Minibinder variants against the chaperone SecB

The binder covers a surface of SecB, the protein-export chaperone of Enterobacterales, made of an N-terminal strand, a neighbouring helix and nearby loops. Nothing here is measured in a lab: structures and outcomes alike are computed.

Target sequence: MKLRLRDNTVTRLLFVDAEGRKIESGFALRFKPIFDENPREFSVLFDFYYITENDRALRVEFQSVFETDKDIDDSFKESKFPVVNAPAISFPFLRSFVANFLMTSGYTPILLPSFNFTTFEQDIGEFPN

Starting binder: SIEDEIKEAQPLFLEEDDEIYFELRFRGNLYRVRIRLEGNIYKFYYRNLDEDGEEKVLEVPKQ

Predicted complex (target, then binder):
Amino acid sequence: MKLRLRDNTVTRLLFVDAEGRKIESGFALRFKPIFDENPREFSVLFDFYYITENDRALRVEFQSVFETDKDIDDSFKESKFPVVNAPAISFPFLRSFVANFLMTSGYTPILLPSFNFTTFEQDIGEFPN
Amino acid sequence: SIEDEIKEAQPLFLEEDDEIYFELRFRGNLYRVRIRLEGNIYKFYYRNLDEDGEEKVLEVPKQ
Repeated sequence: MKLRLRDNTVTRLLFVDAEGRKIESGFALRFKPIFDENPREFSVLFDFYYITENDRALRVEFQSVFETDKDIDDSFKESKFPVVNAPAISFPFLRSFVANFLMTSGYTPILLPSFNFTTFEQDIGEFPN
Repeated sequence: SIEDEIKEAQPLFLEEDDEIYFELRFRGNLYRVRIRLEGNIYKFYYRNLDEDGEEKVLEVPKQ
């Protein structure tokens, strides 16, 4: 199987007053694969939430689109490609976007840690409603 | 460095017939990256597309 990252897109970006909210973990992060009607394509959607030291809340939805060289079947959907390999490739792009957005908008950038996606079965942190 | 950026894609579950391909922009230059498993070594082949340079390789032992 050959896997190509085709596109990265910020599909939602909110940067607003946190209204006193706090996150004990420092940030919240979750992701899911999305399979659509195209049999040679799937996406990974990241959802990221962070509160700056200046009481501003950052919410980012970040979508990476991947192409395959073979049709995606149930065996592929149950494999580690969509939940380990794909998010491992796309996450550095999310990390870079978040750091750049904060830095260029006048805030201290957060440096997101490396993740081991082989064990990422649970969300990190708490998301607001 | 460019090498630090591309190896953040670890760990991976590749067989010798698998390949991961992506492009990234690093310090203004566009790089093409291909990741393969050859022997017990992850091979990160990368090329600066803006400078029409030769493909380089970063080798990372599988464990």

The binder's first strand pairs with target residues M1 to L5, while its helix and the following loop lie against the target helix. Each step makes one or two swaps in the baseline, the best binder so far.

Step 1. Of the starting design and its E23->I variant, the better predicted binder is the starting design, by far. Binder E23, on the first strand, only grazes target F93, yet with isoleucine the binder cannot be placed reliably. So light a contact does not explain the loss.

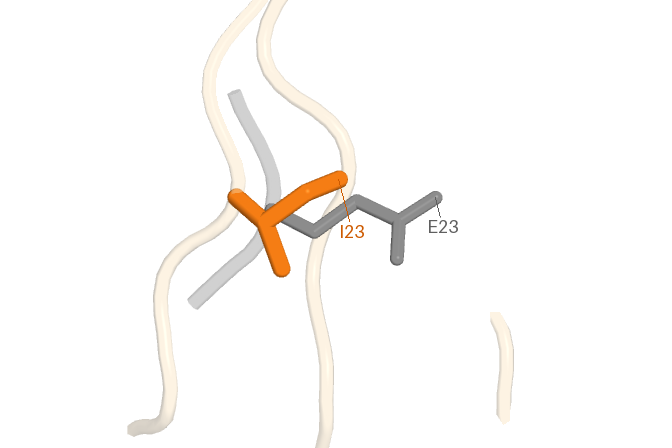
E23->I overlaid on the earlier pose, with the old side chain gray, the new one orange and no target residue (blue in other close-ups) near enough to draw. Only one of the repeated predictions is pictured each time, with dashes for its possible hydrogen bonds; the text counts only contacts that most of the models share.

Step 2. Given E19->V and F22->R, the model expects greatly diminished binding, with no dependable pose. Binder E19 pairs its backbone with target M1 and L3 and touches K2, while binder F22 rests against target L5, I89 and F93. A charge in that hydrophobic patch is probably costly, though either swap could contribute.

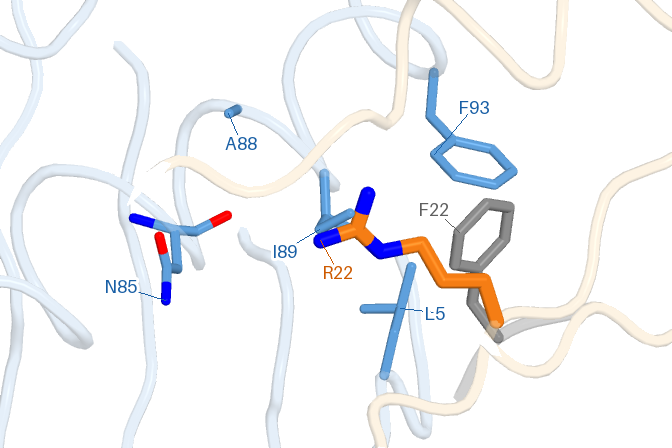
F22->R overlaid on the earlier pose, with target L5, N85, A88, I89 and F93.

Step 3. The call for Y21->F is that predicted binding is up. This strand residue keeps its backbone hydrogen bonds to target L3 and L5 and its packing against R4, and now also reaches K2. Binder E19 gains a salt bridge to that lysine, so losing the hydroxyl may let these side chains settle together. F21 joins the baseline.

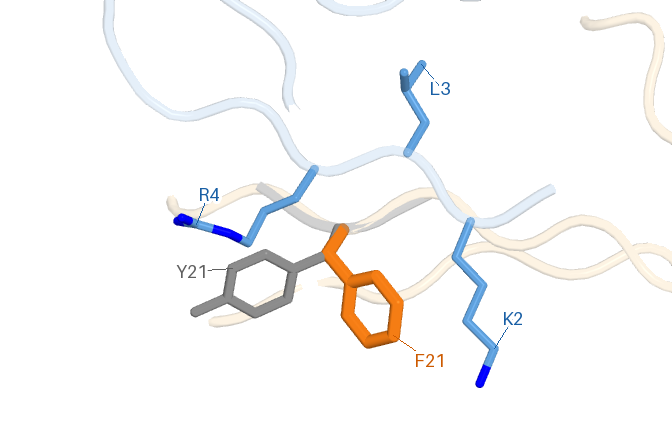
Y21->F with target K2, L3 and R4.

Step 4. My prediction is that A9->V with I20->V weakens binding. In the binder's loop, V9 touches target I89 as alanine does. On the strand, V20 keeps target L3 and I89 but loses N85, and binder E19 loses its salt bridge. The shorter side chain may underfill its site, but the two swaps are not separated.

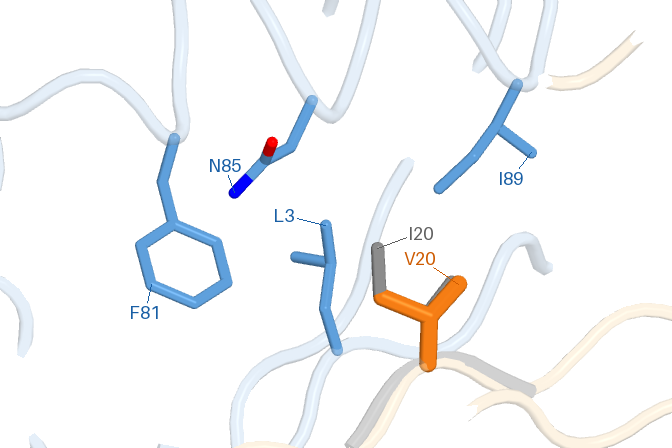
I20->V with target L3, F81, N85 and I89.

Step 5. Between the baseline and I20->L, the prediction strongly favors the baseline. Binder I20 fits among target L3, N85 and I89, where strand meets helix, whereas the leucine variant finds no convincing placement. Leucine has the same volume with different branching, which suggests that shape matters here.

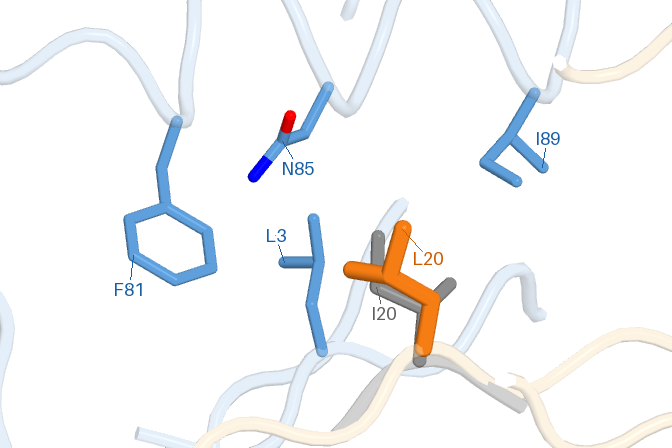
I20->L with target L3, F81, N85 and I89.

Step 6. With L14->S and F22->Y, expected binding is much diminished and the pose is uncertain. Serine removes the loop side chain that covers target F81, while tyrosine brings a hydroxyl toward target L5, I89 and F93. Both make a hydrophobic contact more polar, and either could account for the loss.

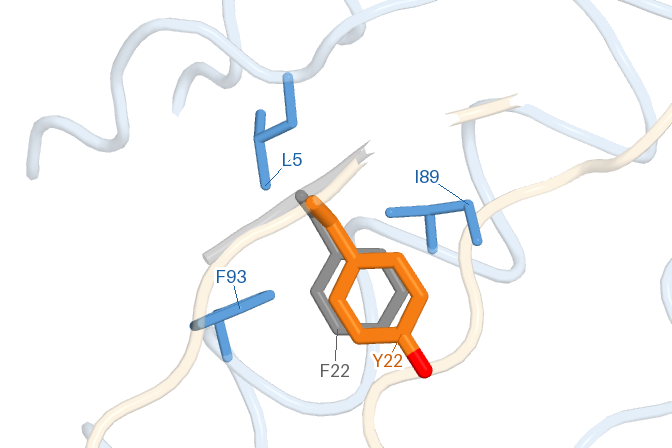
F22->Y overlaid on the earlier pose, with target L5, I89 and F93.

Step 7. For F22->M, computed binding is sharply down. The ring's contacts with target L5, I89 and F93 give way to an unresolved interface. Methionine is also hydrophobic, so this lone swap suggests that the patch needs the broad, rigid face of phenylalanine.

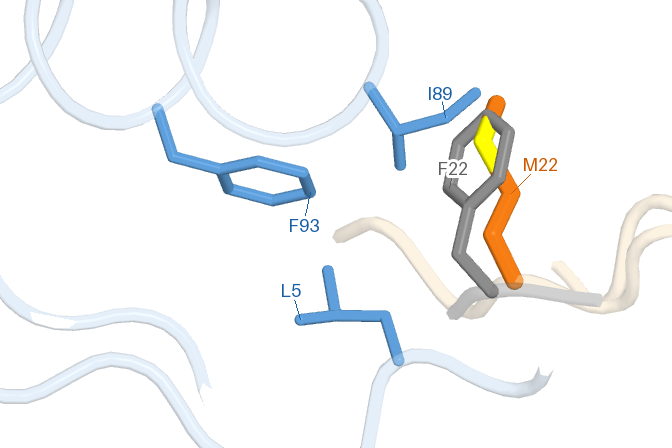
F22->M overlaid on the earlier pose, with target L5, I89 and F93.

Step 8. I expect D18->E to weaken binding greatly. At the start of the binder strand, D18 hydrogen-bonds to the backbone of target M1 and leans on F81, while the variant has no trustworthy pose. The charge is unchanged, so the extra methylene may carry the carboxylate past its partner.

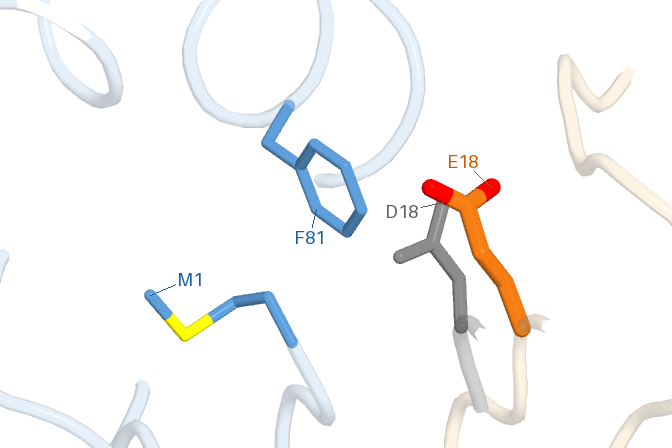
D18->E with target M1 and F81.

Step 9. Of the baseline and a variant with D18->E and E23->L, the baseline is by far the better predicted binder. The variant docks unreliably, leaving in doubt position 18's hold on target M1 and F81 and position 23's brush with F93. D18->E alone already does this, so all that can be said of leucine is that it brings no rescue.

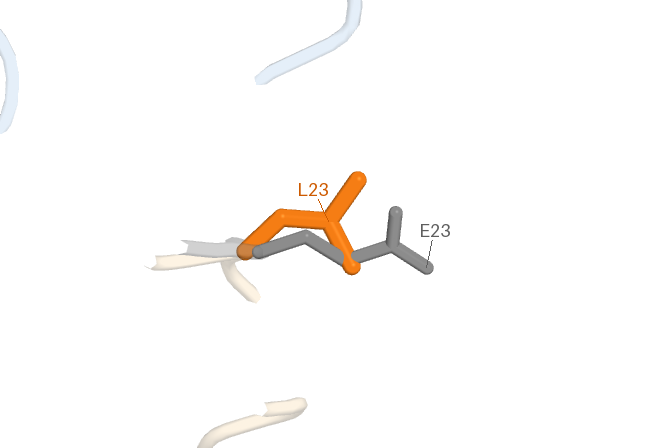
E23->L overlaid on the earlier pose, with no target residue near enough to draw.

Step 10. Given I20->M, the model expects severely diminished binding. No credible arrangement replaces isoleucine's packing against target L3, N85 and I89. As with leucine, hydrophobic character seems insufficient without isoleucine's shape, whose beta branch also suits a strand.

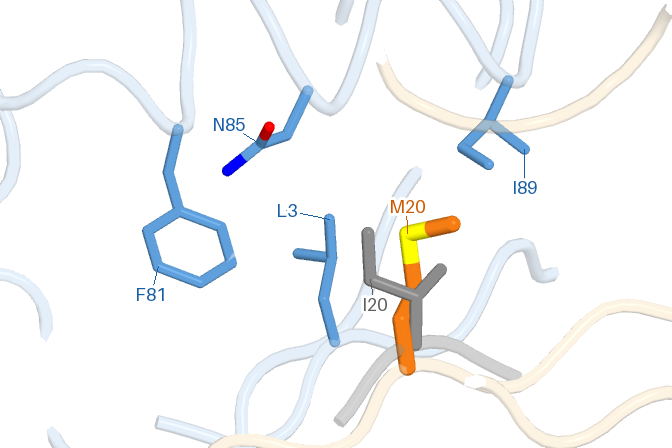
I20->M overlaid on the earlier pose, with target L3, F81, N85 and I89.

Step 11. The call for E8->Q with F13->D is that predicted binding is up. On the binder helix, Q8 still touches target P92 and trades a salt bridge with R95 for a hydrogen bond. In the loop, D13 keeps the contact with target K80 and the backbone hydrogen bond to N85. Binder I20 loses touch with target N85, and binder F21 with target K2. An acid may suit the nearby K80, but the contacts do not clearly explain the gain, and neither swap is isolated. Both enter the baseline.

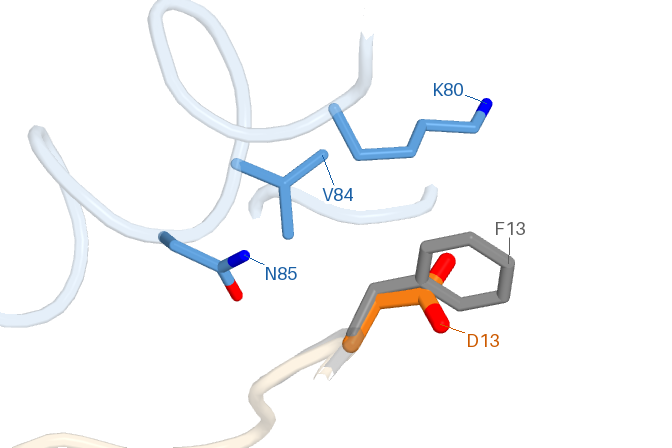
F13->D with target K80, V84 and N85.

Step 12. My prediction is that A9->I weakens binding. The larger loop residue still reaches only target I89, although binder F21 regains target K2. A beta-branched side chain may strain this loop without earning a new partner.

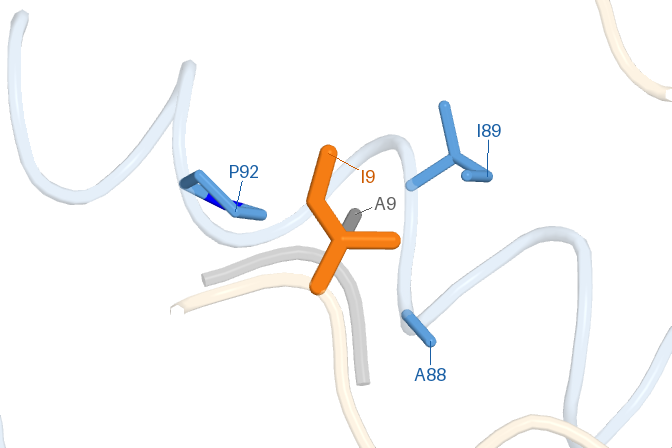
A9->I with target A88, I89 and P92.

Step 13. Set against a variant with E19->R and F22->V, the baseline is predicted to bind far better. Arginine puts a like charge where binder E19 forms a salt bridge with target K2, and valine offers less surface to target L5, I89 and F93. Either could explain why no reliable complex emerges.

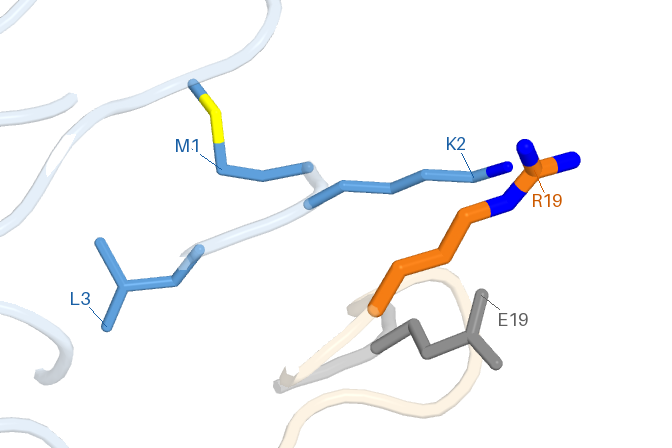
E19->R overlaid on the earlier pose, with target M1, K2 and L3.

Step 14. With A9->H, expected binding is improved. Alanine touches only target I89; histidine keeps that contact, hydrogen-bonds to the I89 backbone and extends to P92 and F93. A flat, polar ring without a beta branch seems to fit this stretch of target helix in a way isoleucine cannot. H9 is carried forward.

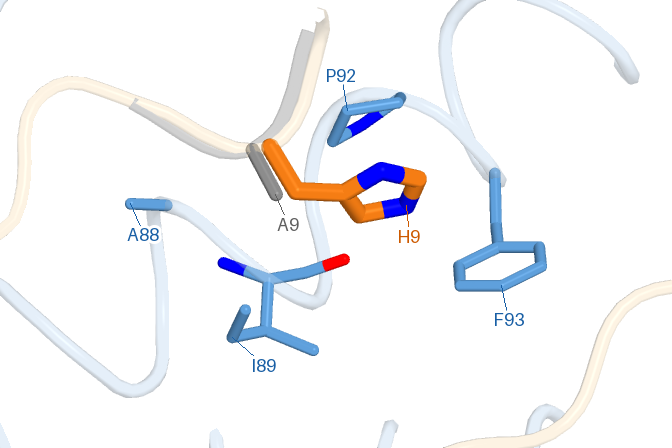
A9->H with target A88, I89, P92 and F93.

Step 15. For F21->D with I41->V, computed binding is about flat. Binder D21 keeps the backbone pairing with target L3 and L5 and adds a salt bridge to its contact with R4, while binder E19's bridge to target K2 relaxes into simple packing. These changes may cancel. Position 41, on the binder's third strand, has no lasting target contact in either form. The baseline stays as it is.

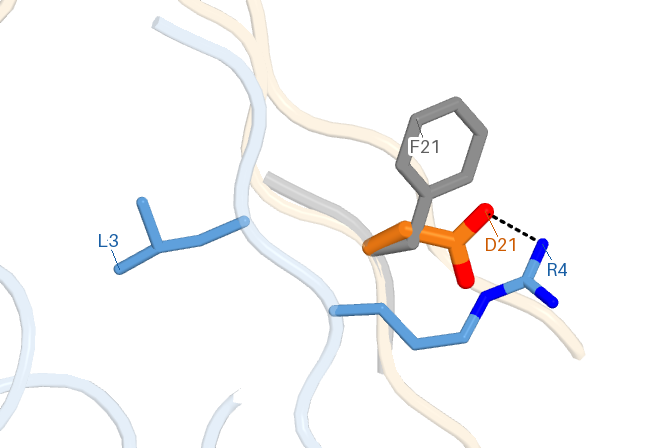
F21->D with target L3 and R4.

Step 16. I expect D17->V to weaken binding. Binder D17, in the loop, scarcely reaches target M1, whereas valine settles against L3 and F81 and the pose shifts. Binder P11 gains target N85 and I89 but leaves N116, and binder L12 gains target V84. Binder H9 and D13 lose their packing against target I89 and K80, respectively. The new hydrophobic contact appears to pull the loop from a better position.

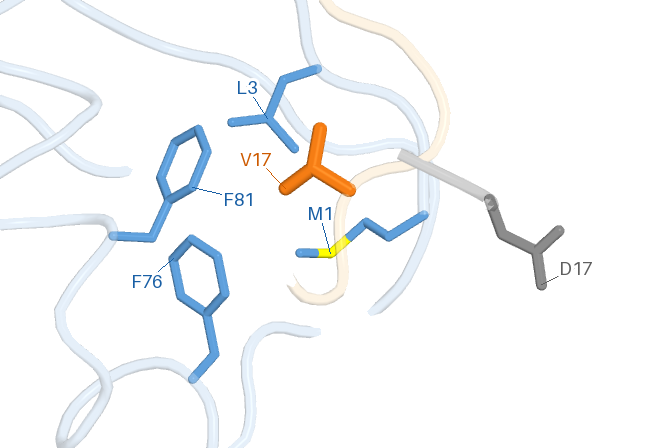
D17->V with the old binder overlaid on the new pose, beside target M1, L3, F76 and F81.

The best design overall is the baseline from step 14, carrying E8->Q, A9->H, F13->D and Y21->F. It is predicted to bind far better than the start, and its interface is modelled with confidence.

Final binder: SIEDEIKQHQPLDLEEDDEIFFELRFRGNLYRVRIRLEGNIYKFYYRNLDEDGEEKVLEVPKQ

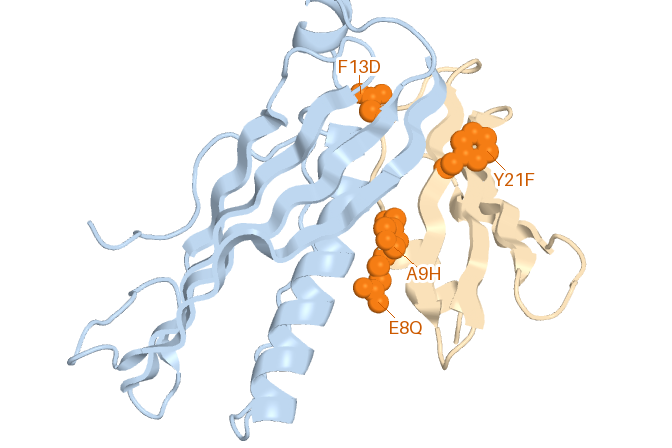
The final complex, with the target pale blue, the binder pale orange and side chains that differ from the start as orange spheres.

The predictions favor a binder that pairs with SecB's first strand through the backbone of positions 19 and 21, with closely fitted hydrophobic residues alongside: isoleucine at 20 against target L3, F81 and I89, and phenylalanine at 22 against target L5, I89 and F93. They prefer the short aspartate at 18 and histidine at 9, each hydrogen-bonded to target backbone. Position 21 is more permissive: phenylalanine beats tyrosine, and aspartate, tested with I41->V, does about as well as phenylalanine. Binder Q8 and D13 are favored as a pair near target R95 and K80. Binder L14 and E19 seem worth keeping, though neither is changed alone.

The predictions argue against reshaping binder positions 20 or 22, lengthening 18, placing beta-branched residues at 9, or replacing the acids at 17 and 23 with branched hydrophobic side chains.